Side-chain edits at the interface of a minibinder with NMA2126

The site considered here, on the UPF0213 protein NMA2126 from Neisseria meningitidis serogroup A, posed a problem of mixed chemistry. Aliphatic and aromatic side chains lay among lysines, arginines and a glutamate, so a binder had to cover nonpolar surface while accommodating the charges beside it. Variants of an 80-residue minibinder were ranked in turn, each against the best so far, termed the working design. All structures and effects on binding were computed, and none was measured at the bench.

Target sequence: MNASNWSLYLILCENSAFYCGISPNPQQRLAAHTAGKGAKYTRVFKPVAMRIVAGGMDKGTALRQEIAVKKLTAAQKRKLWEQAEKMPSET

Starting binder sequence: SPEKDRLERLSREAVREVEGMPEFSDTVKAHMKGFIRIYFALLAGPLSESLLRTIESIADKLSEDELIILDDILDDMLMQ

In the starting model, binder helices 2 and 3 lay against the target helix running from K59 to K71. Binder helix 4 reached across target W6, Y19, R29 and Y41.

The first mutant was Y39F/E64D. Binder Y39, in helix 2, had rested on target I67 and K70, and E64, in helix 4, on target W6 and P24. The mutant ranked better and became the working design. F39 kept the same partners, suggesting that the hydroxyl was dispensable, while D64 stayed on W6 and formed a salt bridge with target K59. The shorter acid may have placed its charge better, although neither edit was tested alone.

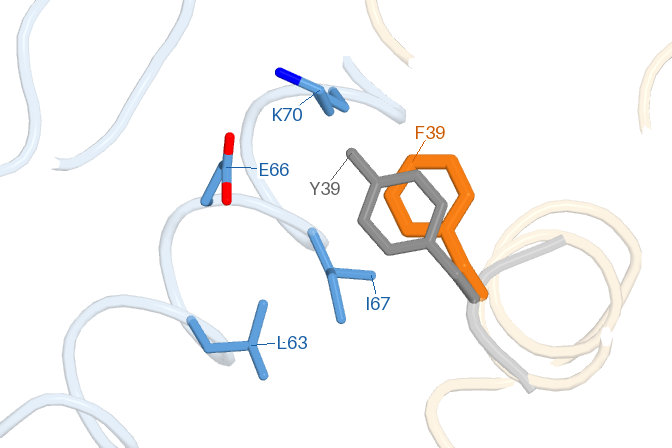
Y39F beside target L63, E66, I67 and K70, with the old side chain in gray, the new one in orange and target residues in blue. Throughout, dashed lines are the polar contacts of just the one model drawn; some don't hold up in repeat predictions, and the text doesn't count them.

D75G removed a helix 4 side chain that had touched target Y19, hydrogen-bonded to the backbone of C20 and paired with K70. Predicted affinity rose, and the edit was carried forward. G75 only grazed Y19 and K70, so the contacts did not explain the gain. Possibly the aspartate had cost more to strip of water than its bonds repaid.

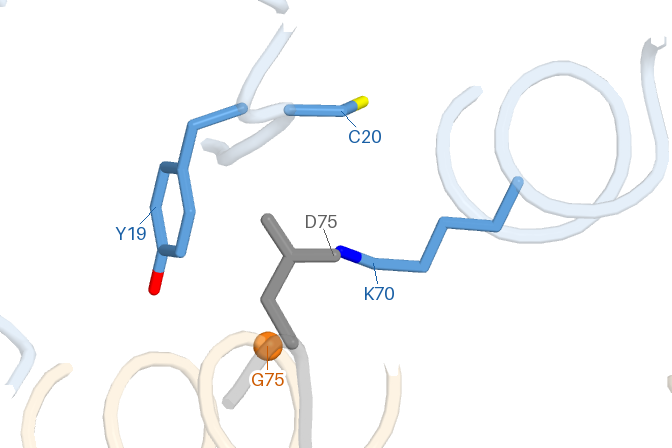
D75G with target Y19, C20 and K70.

E49D/I55F altered helix 3, where E49 had formed a salt bridge with target R64 and I55 had packed against target L63 and I67. The ranking hardly moved, and the working design was retained. D49 scarcely reached R64, whereas F55 kept both nonpolar partners. Unless the edits offset each other, the bridge mattered little and the patch had room for a ring.

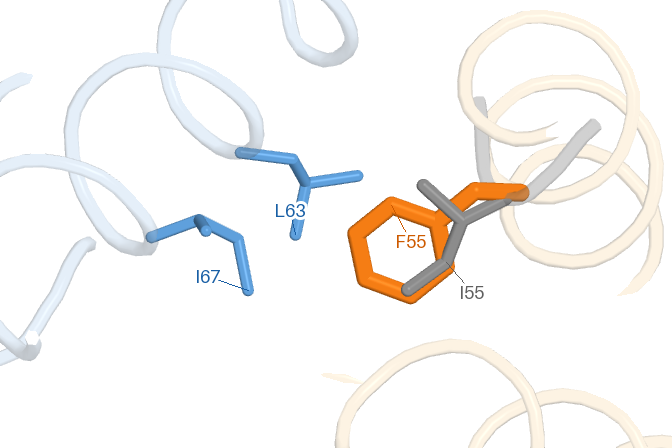
I55F with target L63 and I67.

Before the edits L52F/L67T/D71S, binder L52 had touched target R64, and L67 had touched target W6 and K59. Binder D71 had hydrogen-bonded to the backbone of target I22, close to the like charge of E66. Predicted affinity was about the same, and the mutant was set aside. F52 added contact with target I67, and T67 and S71 hydrogen-bonded to target K59 and E66, respectively. These gains may merely have balanced the loss of the I22 bond and of some nonpolar bulk.

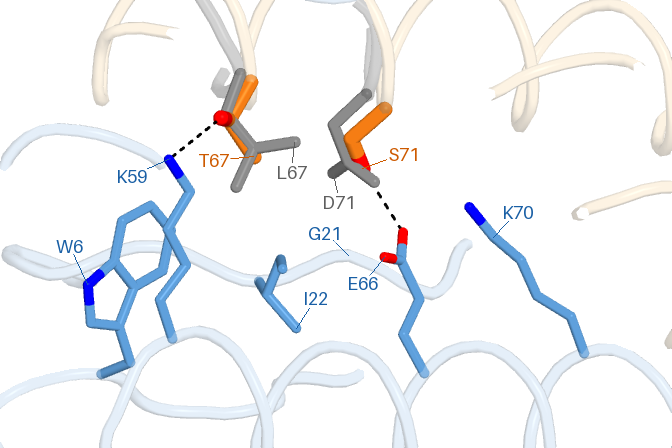
D71S and L67T among target W6, I22, K59 and E66.

D72Q/M79F changed two helix 4 residues: D72, which had paired with target R29 and touched G38, and M79, which had lain on target Y19 and Y41. This mutant ranked worse and was dropped. Q72 hydrogen-bonded to R29 and the G38 backbone, while F79 left Y19 and lay against target Y41, V44 and F45. Either the lost charge pair or the lost Y19 contact could have been responsible.

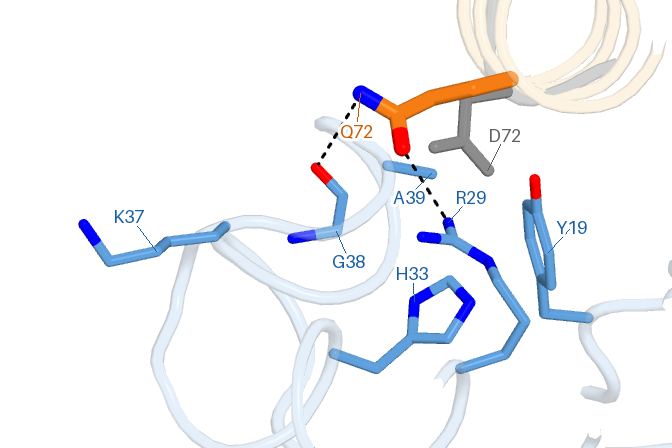
D72Q near target R29, G38 and A39.

I68V shortened a helix 4 residue in contact with target W6, P24 and R29. It ranked level with the working design and was not adopted. Valine gave up P24 but still met W6 and R29, so the extra carbon of isoleucine probably contributed little.

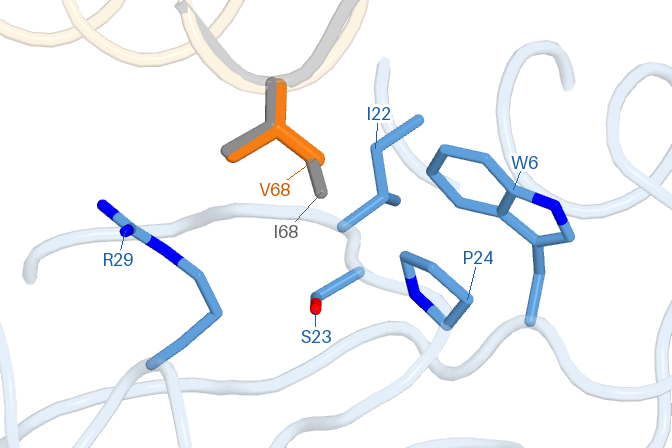
I68V with target W6, P24 and R29.

The same edit was then combined with replacement of the binder ring that lay on target I67 and K70, giving F39M/I68V. Predicted affinity fell slightly, and neither edit was kept. V68 behaved as before, and M39 touched only I67. Since I68V alone had been neutral, the likelier cause was methionine losing the K70 contact with nothing in its place.

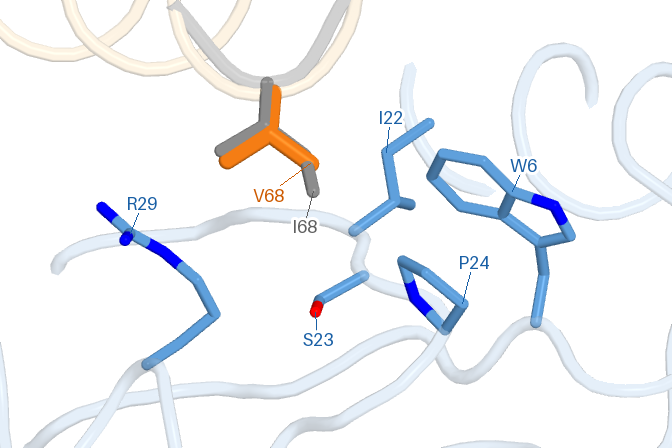
I68V in the F39M/I68V mutant, beside target W6, P24 and R29.

H31D/F35L/F39K lay wholly in helix 2. H31 had no lasting target contact, F35 had leaned on target L63, and F39 on target I67 and K70. The mutant was predicted to bind about as tightly as the working design, which stayed in place. D31 remained out of contact and L35 only brushed L63. K39 kept I67 and formed a salt bridge with target E66, though near the positive K70. Lysine's long hydrocarbon stem and its new charge pair may have compensated for the lost aromatic packing.

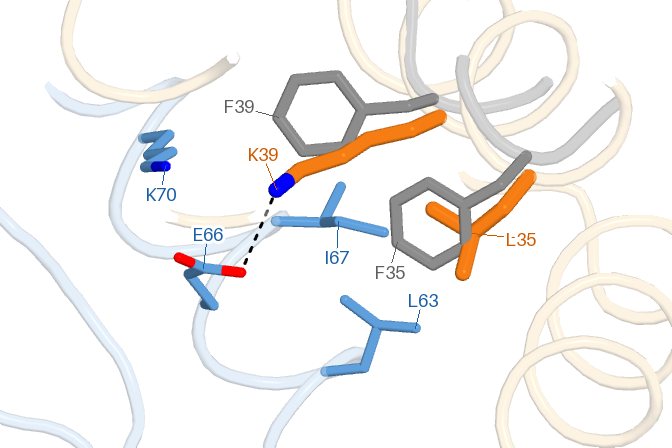
F39K and F35L with target L63, E66, I67 and K70.

G45Q/D71I/D72Q replaced a loop glycine whose backbone had bonded to target K71, together with the aspartates that had engaged target I22 and R29. It was predicted to bind more weakly and was discarded. Q45 preserved the backbone bond, I71 lay against target E66 without bonding to I22, and Q72 hydrogen-bonded to R29 and the target backbone at G38 and A39. Both mutants containing D72Q had thus lost ground, suggesting that neutral hydrogen bonds were a poor substitute for the salt bridge, although neither isolated that edit.

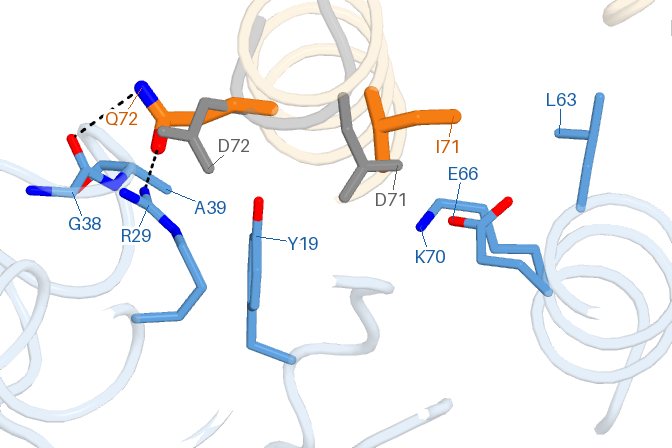
D72Q and D71I among target R29, G38, A39 and E66.

D71S was also examined alone, removing the acid that had bonded to the target I22 backbone near E66. Predicted affinity was essentially unchanged, and D71 was retained. Serine again hydrogen-bonded to E66. Exchanging one bond for another while relieving a likely repulsion appeared to be an even trade.

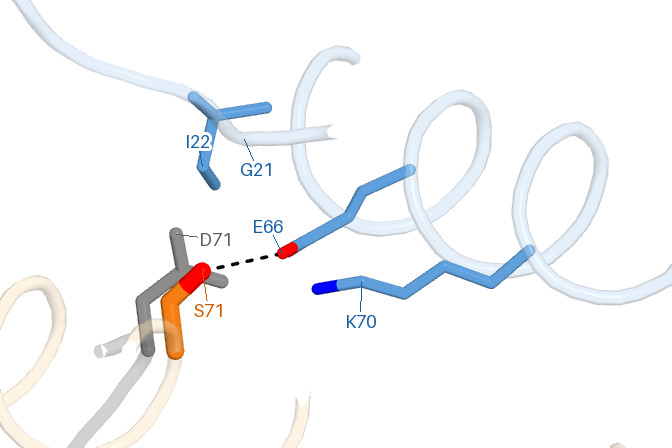
D71S with target G21, I22, E66 and K70.

L52D/I55R/L67E put charges in place of aliphatic residues. Binder L52 had covered target R64, I55 had covered target L63 and I67, and L67 had covered target W6 and K59. The mutant ranked far worse and was rejected. D52 made no stable contact, R55 lay on L63 and against the like charge of R64, and E67 remained on W6 and K59. Charges on this nonpolar surface, compounded by repulsion between arginines, probably accounted for the fall, but the share of each edit was unknown.

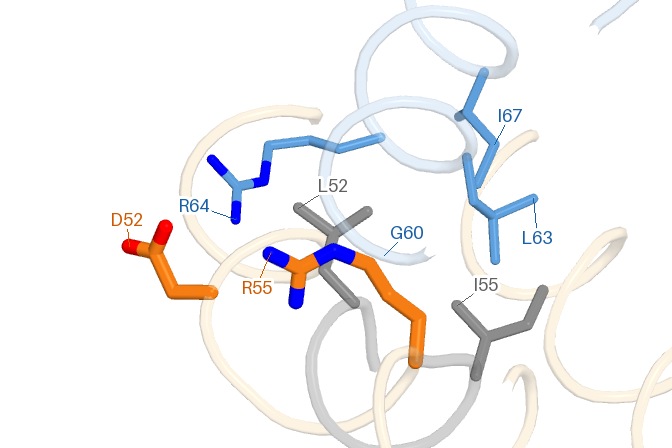
I55R and L52D with target G60, L63, R64 and I67.

In A44Q/I55V/E56W, the original A44 of helix 2 had just reached target K71, and I55 had lain on target L63 and I67. E56, in helix 3, had touched target G60 and formed a salt bridge with R64. The mutant ranked slightly better and became the working design. Neither Q44 nor V55 held a steady target contact, but W56 spread over G60, L63 and R64 and hydrogen-bonded to the G60 backbone. The broad indole plausibly outweighed the lost bridge and isoleucine packing, although it was not tested separately.

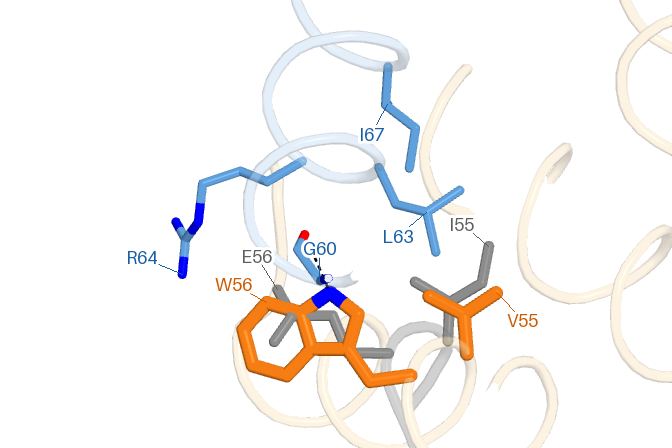
E56W and I55V with target G60, L63, R64 and I67.

E49Y removed the binder's remaining salt bridge to target R64. Predicted affinity held roughly steady, and the edit was not taken up. Y49 found no stable partner, and binder W56 lost its contact with target L63. As with E49D, the bridge seemed to be worth little, perhaps because water screened it.

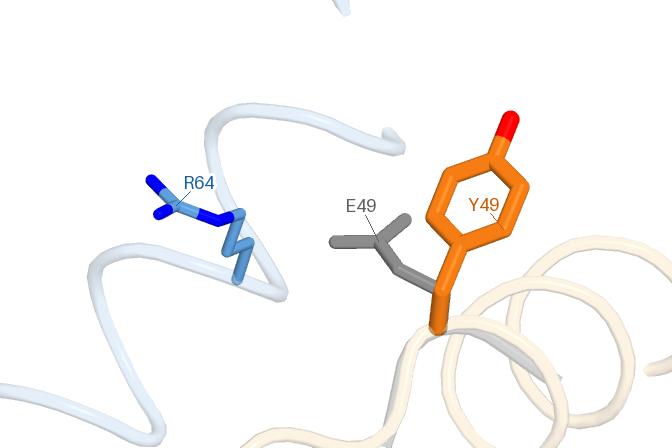
E49Y beside target R64.

F39R/D72K placed positive charges where binder F39 had packed against target I67 and K70 and where D72 had paired with target R29 beside G38 and A39. Predicted affinity fell sharply, and the working design stood. The complex could not be modelled with confidence, so no new contacts could be assigned. Repulsion from R29 and K70 was a reasonable inference. Because lysine had been tolerated at binder position 39, suspicion fell more on the charge reversal at 72.

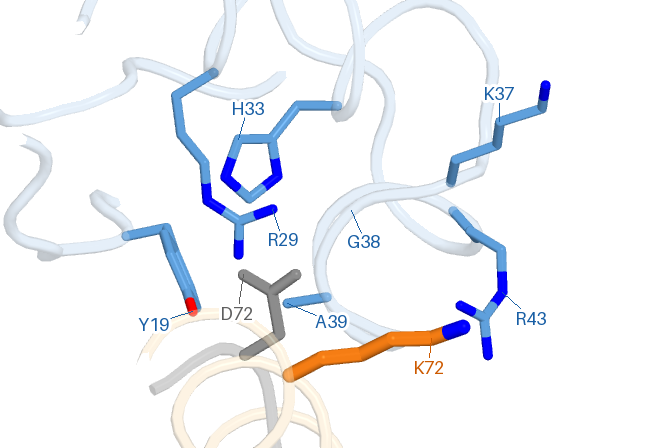
D72K near target R29, G38 and A39.

L52F/W56E/L67T replaced the binder tryptophan lying on target G60, L63 and R64, along with L52, which had touched R64, and L67, which had touched target W6 and K59. It ranked worse and was not kept. E56 regained the R64 salt bridge, F52 extended over target G60, L63, R64 and I67, and T67 hydrogen-bonded to K59. L52F and L67T had been tolerated in an earlier combination, which pointed to loss of the tryptophan, perhaps more costly once binder position 55 held only valine.

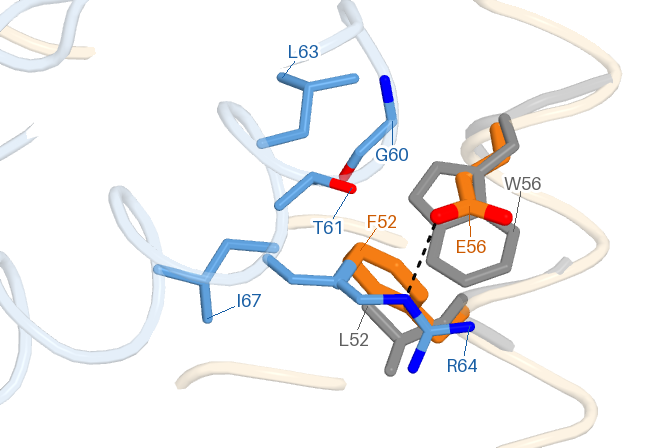
W56E and L52F with target G60, L63, R64 and I67.

The best design overall carried Y39F/A44Q/I55V/E56W/E64D/D75G. It ranked far better than the start, and its interface was predicted with confidence.

Final binder sequence: SPEKDRLERLSREAVREVEGMPEFSDTVKAHMKGFIRIFFALLQGPLSESLLRTVWSIADKLSDDELIILDDILGDMLMQ

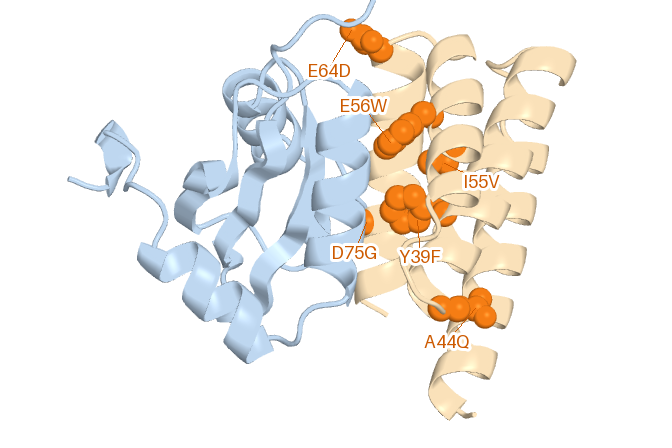
The whole final complex, with the target in pale blue, the binder in pale orange and side chains that differ from the start as orange spheres.

Taken together, the predictions favored nonpolar cover for the target helix around L63, R64 and I67, supplied by binder F35, F39, L42, L47, L52 and a large aromatic at 56, with backbone hydrogen bonds to target K71. Along binder helix 4, they favored aspartates at 64 and 72, facing target K59 and R29, and glycine over aspartate at 75. Aliphatic residues at binder 67 and 68 covered target W6, and binder M79 covered target Y19 and Y41. Binder positions 49 and 71 did not need their acids, and 68 accepted valine. The changes to avoid, all inferred from combined edits, were removing or reversing the charge at binder 72, crowding charges into 52, 55 and 67, and giving up the tryptophan at 56 while 55 remained small.